Researcher: What surface does this nanobody cover on its target, the transglutaminase-like domain-containing protein from Acetobacter?

The target sequence: MQKHLIEMATTARSFLEPVWIEWHTARGGKLPAVPSQYTCGRSSLFVVKALSHVGITATWKTGVPRHSEDGPELGPIGFYANGQWQSHAWVEACGYIIDITADQFGAAPVIVVPTRDRRYAEGTEDAALPAFVANRTNAVEAIWPRWLTYCSHT

The starting nanobody: EVQLVESGGGLVQPGGSLTLSCAASGFTVSSYIMAWYRQAPGKKRELVAGITSGGIPSLMDSVKGRFTISRDNAKNSVYLQMNSLRAEDTAVYYCARLEALGLDDVFRRVSWGQGTLVTVSS

Predicted structure:
Amino acid sequence: MQKHLIEMATTARSFLEPVWIEWHTARGGKLPAVPSQYTCGRSSLFVVKALSHVGITATWKTGVPRHSEDGPELGPIGFYANGQWQSHAWVEACGYIIDITADQFGAAPVIVVPTRDRRYAEGTEDAALPAFVANRTNAVEAIWPRWLTYCSHT
Amino acid sequence: EVQLVESGGGLVQPGGSLTLSCAASGFTVSSYIMAWYRQAPGKKRELVAGITSGGIPSLMDSVKGRFTISRDNAKNSVYLQMNSLRAEDTAVYYCARLEALGLDDVFRRVSWGQGTLVTVSS
């Protein structure tokens, strides 16, 4: 199972690499040095959809730490990298964490590890409201036909 | 200085109603996603409702049909109308300003007020 999830995550990341450039360019800002940067929400939602399409139940996860001024409820939340907790989104499926955007923090480009991995802590409900998710949903739906074409050639 | 001041909390009977207000200063509420959170004693803080910068309201399932979120841009204020209150709605309620992270994919609470206590008790 883990090896299969690694293969699917790697294929999804290869498909998304040129899409990341398109997303950054459409926003009109500078391209980040690491193209996966700022894409974790959309990229993880895309992976959930790609896994669901082949019959694998997956969930979108997020952790958004609150920094010093936010109050006492700030416990460890997100992805731990570079000595601190980073805001992040990732996928959980089949008892594994699947993450294709942690290289934005200097980690491996594809991570498939058991859900007990201590670098990950889910802990925000802030992105759960349906109205707040529309932007990432629309972005994933827009690229979905290209993914189906991409998969037909691999 | 960014400030959020909640008001309107109090003691109310089950089935009763309250309106919470959040007066904002130091920023324009219509430029941000605004939300209400609550924290019951011994529990994690939880999201209750939000309203987008475009004014689109959204409610969590636990309060859908009972609570309404609204915004008054002229008063720079956000409101939570709470109807059909239950004992489990007893909590400190916080108004919060959110910002989108990345490509508007993930949202972070940036600030919140001091909270207002709502007690639902017979």

Modeller: It covers a patch of helices, strands and loops that mixes aromatic, aliphatic and charged side chains. All structures and binding outcomes here are computed predictions, not measurements.

Researcher: How does the binder mutant G50R+I51Q+D104S fare?

Modeller: G50 and I51 lie in CDR2 and D104 in CDR3, with unknown contacts because the start has no reliable placement. The mutant is inferior by the score. Its placement is also uncertain, so contacts cannot explain why.

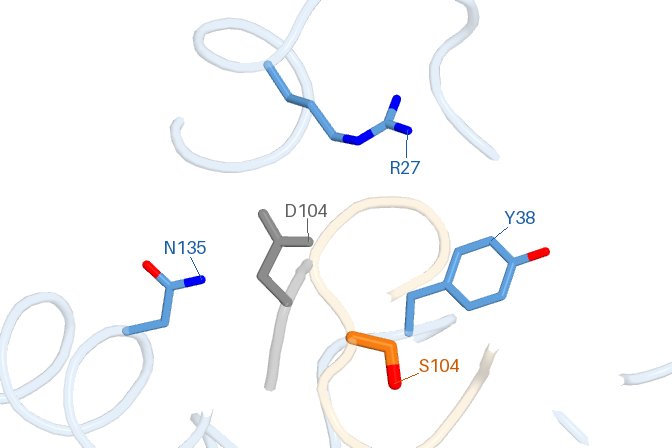
D104S is shown with the old side chain gray, the new one orange, and target residues R27, Y38 and N135 blue. Dashes in these pictures mark polar contacts in a single prediction; a bond that most other predictions lack is treated as absent in the text.

Researcher: And S53T+S58E+L101E?

Modeller: The CDR2 serines and CDR3 leucine likewise have no assignable partners. This mutant scores about level with the start and still lacks a dependable pose. The start remains the best design so far.

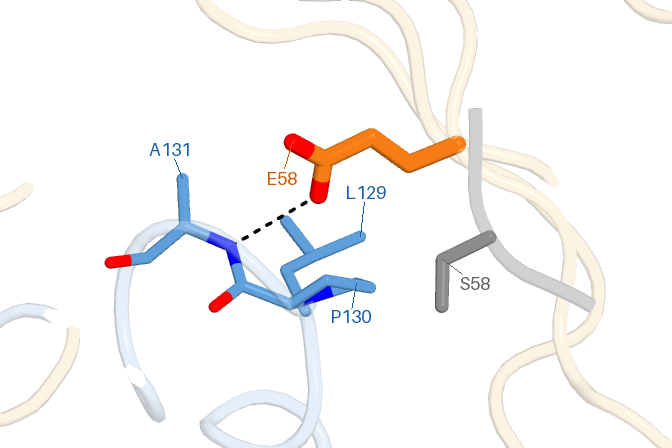
S58E is shown with target L129, P130 and A131.

Researcher: What about L59W+V106Y?

Modeller: Neither L59 in CDR2 nor V106 in CDR3 has known contacts. The pair is superior by the score, and both swaps carry forward. In the pose that emerges, Y106 lies against target C40, W60, T62, V64, S87, H88 and A89, hydrogen bonding to T62 and the H88 backbone. W59 only grazes target P130. A ring with a polar tip plausibly anchors the loop, though neither swap is tested alone.

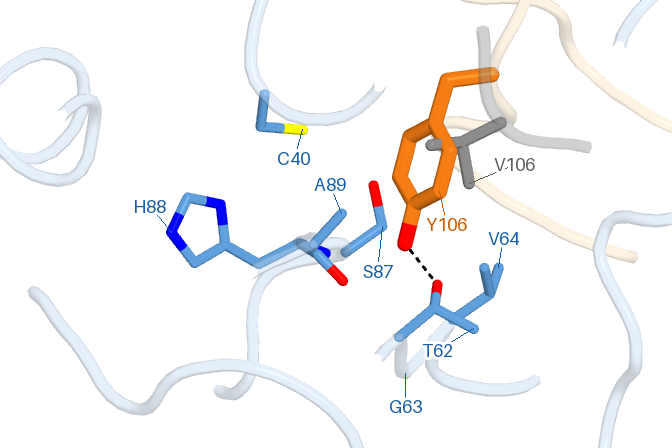
V106Y appears with target residues including C40, T62, V64 and H88.

Researcher: What does Y106A+R109E do to that design?

Modeller: Y106 holds the site just described, while CDR3's R109 touches and hydrogen bonds to target H67. By the score the mutant is inferior, and its placement becomes unreliable. Removing the ring, reversing the charge, or both could be responsible.

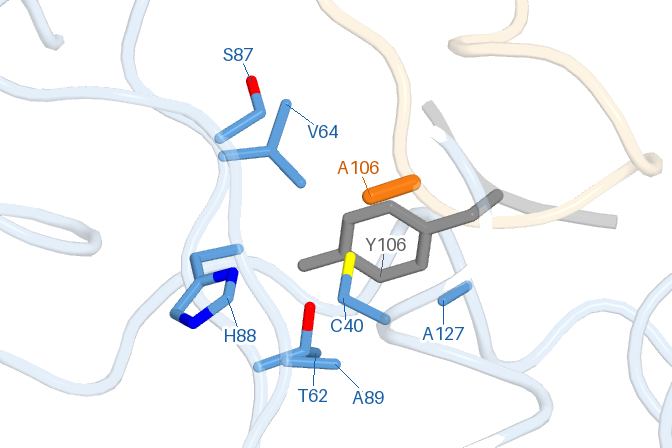
Y106A appears with target residues including T62, V64, H88 and A127.

Researcher: And Y106E+V110N?

Modeller: Besides the tyrosine, this replaces CDR3's V110, which rests on target V64 and pairs backbone to backbone with H67. The result is inferior, with no trustworthy pose. Glutamate may suit the partly nonpolar tyrosine site poorly, but the asparagine could contribute.

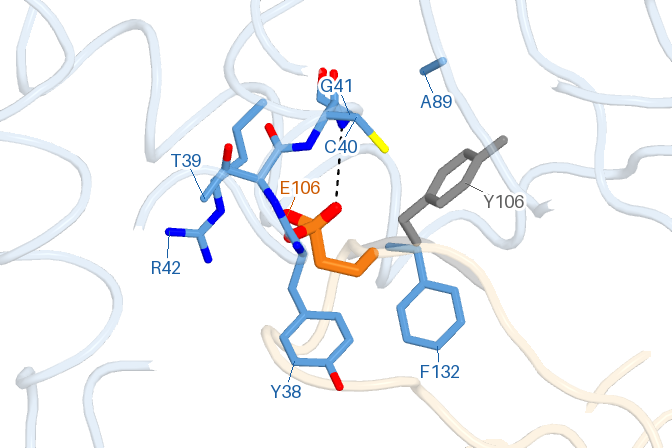
Y106E is drawn with target residues including Y38, C40, R42 and F132.

Researcher: How about A100Q+L103P+V110K, all in CDR3?

Modeller: A100 touches target F132, and V110 sits as described. L103 meets target W23, R27, Y38, T39 and R42, its backbone hydrogen bonding to R42. Superior by the score, this becomes the best design so far.

Q100's backbone bonds to target R27. P103 keeps the leucine's partners and adds H24, while K110 lies along target H67 and S68, bonding to the H67 backbone. The pose shifts: framework Y37 and L47 reach target D126, and framework R45 reaches H67. Binder I33, D104 and D105 lose contacts with target L129, N135 and R42, respectively. Proline may steady the loop, but the credit belongs to the combination.

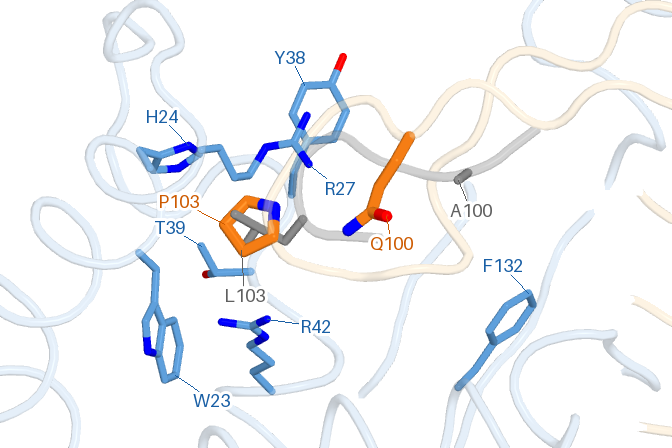
L103P and A100Q are drawn with target residues including W23, H24, R27, R42 and F132.

Researcher: What happens with S58I alone?

Modeller: S58 sits against target L129 and P130. The mutant is far inferior by the score and loses its reliable placement. Although those neighbors are nonpolar, a bulky, branched side chain may not fit beside them.

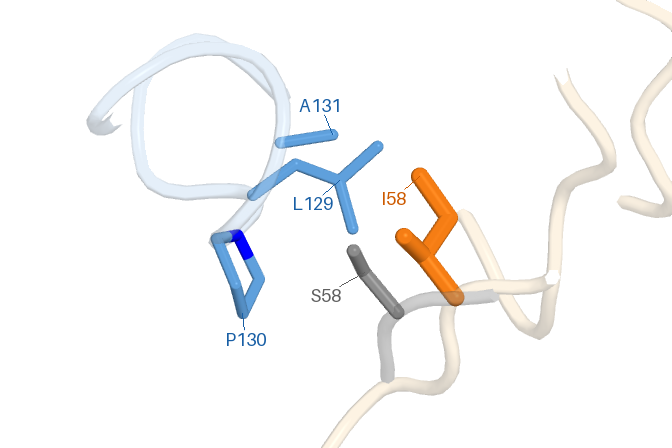
S58I is shown with target L129, P130 and A131.

Researcher: And S58D+P103L?

Modeller: This replaces the same serine, plus the proline beside target W23, H24 and Y38. It ranks as inferior. D58 touches target P130 and bonds to the A131 backbone, while L103 lacks the H24 and Y38 contacts and the backbone bond to R42. Binder D104 gains a salt bridge to target R42 and contact with R136, but the pose moves and the framework releases target D126 and H67, which may outweigh those gains.

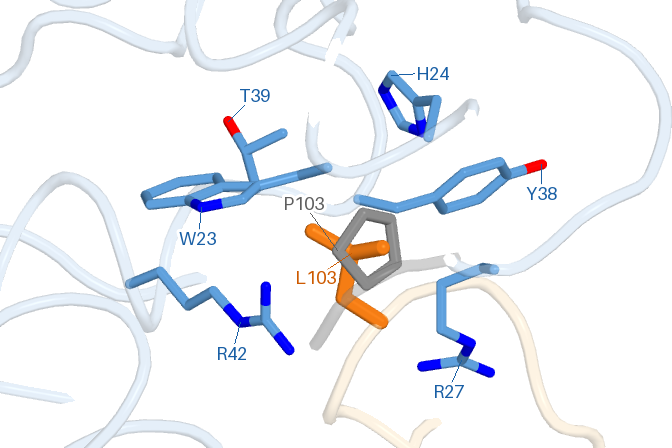
P103L is shown with target W23, H24, R27, Y38, T39 and R42.

Researcher: What of W59I+D104F+Y106V?

Modeller: W59 only brushes target L129 and P130, and Y106 now contacts W60, V64 and A127. D104 pairs with the target's Y38 backbone and hydrogen bonds to the backbone of C40, G41 and R42. The score puts this mutant as far inferior, and no pose is dependable. Phenylalanine cannot make aspartate's side-chain bonds, and valine lacks tyrosine's reach, so either could matter.

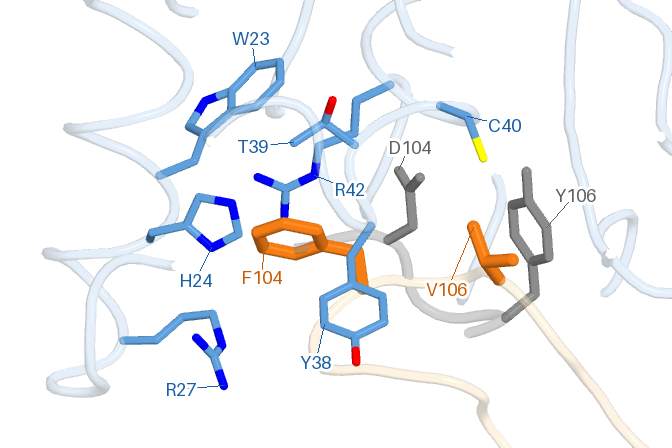
D104F and Y106V appear with target residues including Y38, T39, C40 and R42.

Researcher: And G102M+P103I+K110Y?

Modeller: G102 in CDR3 bonds through its backbone to target R27, P103 sits by W23, and K110 holds H67 and S68. This too is far inferior, without a credible placement. Glycine and proline may support a turn that their replacements disfavor, though losing the lysine is another possible cause.

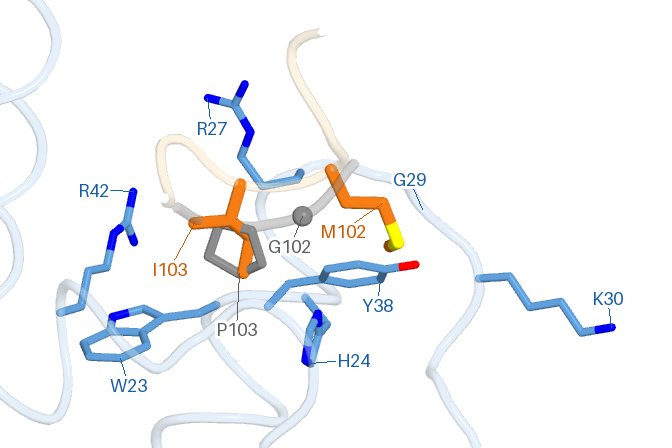
P103I and G102M appear with target residues including W23, H24, R27 and Y38.

Researcher: How does P103L+Y106S+R108Y compare?

Modeller: P103 and Y106 occupy their patches around target W23 and W60, and CDR3's R108 leans on target F132. Against the best design so far, it is far inferior by the score. The new contacts are uncertain; disturbing several packing sites together may be too much.

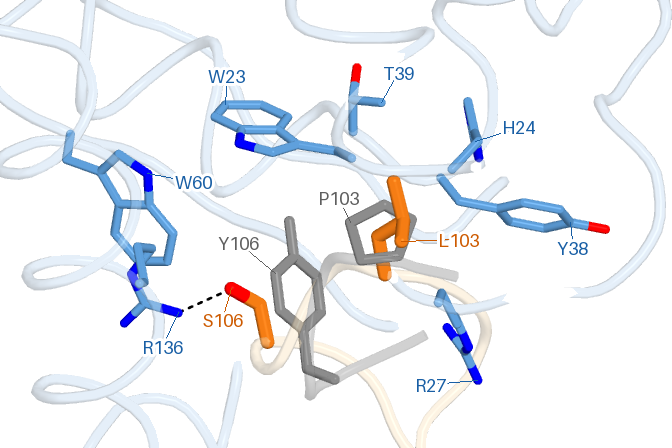
P103L and Y106S are drawn with target residues including W23, Y38, W60 and R136.

Researcher: What about Q100H+R109E?

Modeller: Q100 has its backbone bond to target R27, and R109 now forms a salt bridge with target E69. The mutant comes out far inferior. H100 hardly reaches R27, E109 finds no stable partner, and binder K110 loses target S68. Repulsion from E69 is a plausible cause, but both mutants containing R109E carry another swap.

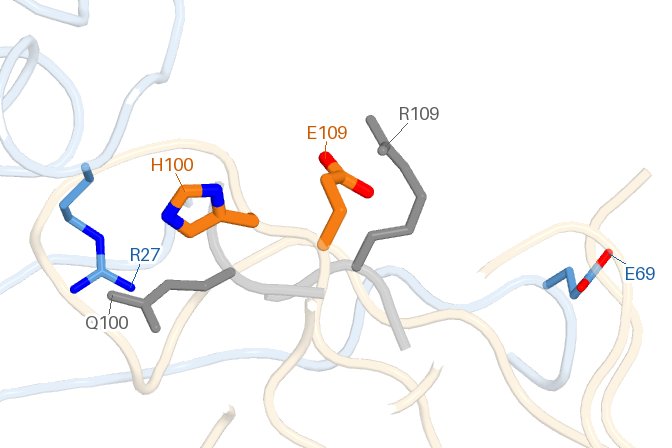
R109E and Q100H are drawn with target R27 and E69.

Researcher: And L98V+L101F+F107I?

Modeller: Within CDR3, L98 skims target F132, L101 rests on Y38, and F107 fits against C40, S87 and H88. By the score it is far inferior, and its pose is unresolved. All three positions stay hydrophobic, which suggests that shape matters too.

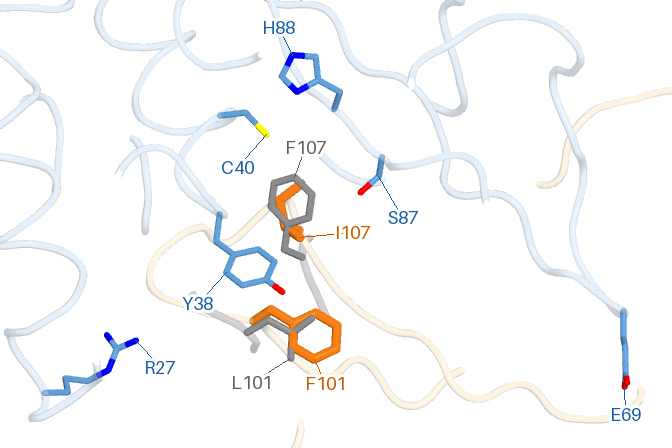
F107I and L101F are shown with target residues including Y38, C40, S87 and H88.

Researcher: What does P103W do by itself?

Modeller: The proline lies among target W23, H24, R27, Y38, T39 and R42. Tryptophan is far inferior there and leaves no reliable pose. It probably crowds the site or alters the loop's bend.

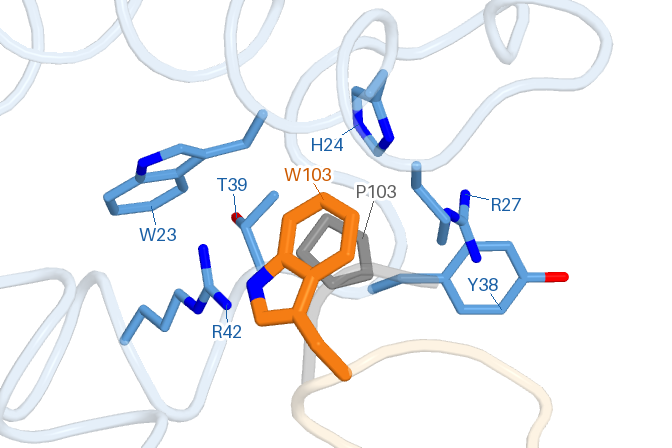
P103W is shown with target W23, H24, R27, Y38, T39 and R42.

Researcher: And I33F?

Modeller: I33 in CDR1 touches target F132. This mutant is far superior by the score and is kept. F33 contacts both L129 and F132, although binder S58 loses target P130 and binder P103 loses T39. The gain belongs to this single swap, probably because the larger ring covers the hydrophobic patch more fully.

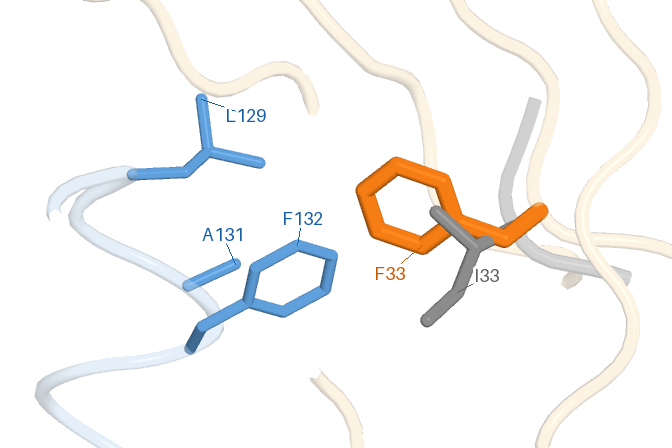
I33F is shown with target L129, A131 and F132.

Researcher: Which design is best overall?

Modeller: The one carrying I33F+L59W+A100Q+L103P+V106Y+V110K. It is far superior to the start by the score, with a confidently predicted interface.

Its sequence: EVQLVESGGGLVQPGGSLTLSCAASGFTVSSYFMAWYRQAPGKKRELVAGITSGGIPSWMDSVKGRFTISRDNAKNSVYLQMNSLRAEDTAVYYCARLEQLGPDDYFRRKSWGQGTLVTVSS

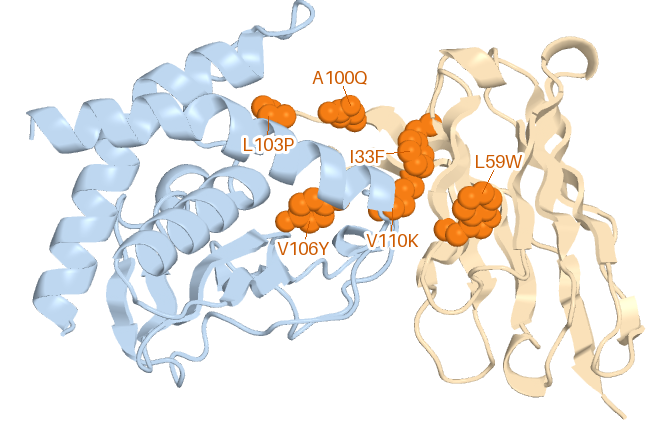
The whole final complex is shown with the target pale blue, the binder pale orange, and side chains that differ from the start as orange spheres.

Researcher: So what does this target want from a binder?

Modeller: The predictions favor aromatic rings at binder positions 33, 106 and 107: phenylalanine on target L129 and F132, tyrosine by W60 and V64 with a bond to T62, and phenylalanine against S87 and H88. They favor proline at 103 beside target W23 and H24, and aspartate at 104 to bond with the target backbone from C40 to R42. Positive side chains at 109 and 110 form modelled salt bridges with target E69 and D126, while the framework adds contacts around H67, D126 and L129.

They disfavor isoleucine in place of the small serine at 58, and tryptophan at 103. Apart from these and F33, the preferences rest on combined swaps and modelled contacts. With that caution, avoid removing the ring at 106, putting a hydrophobic residue at 104, or making 109 acidic.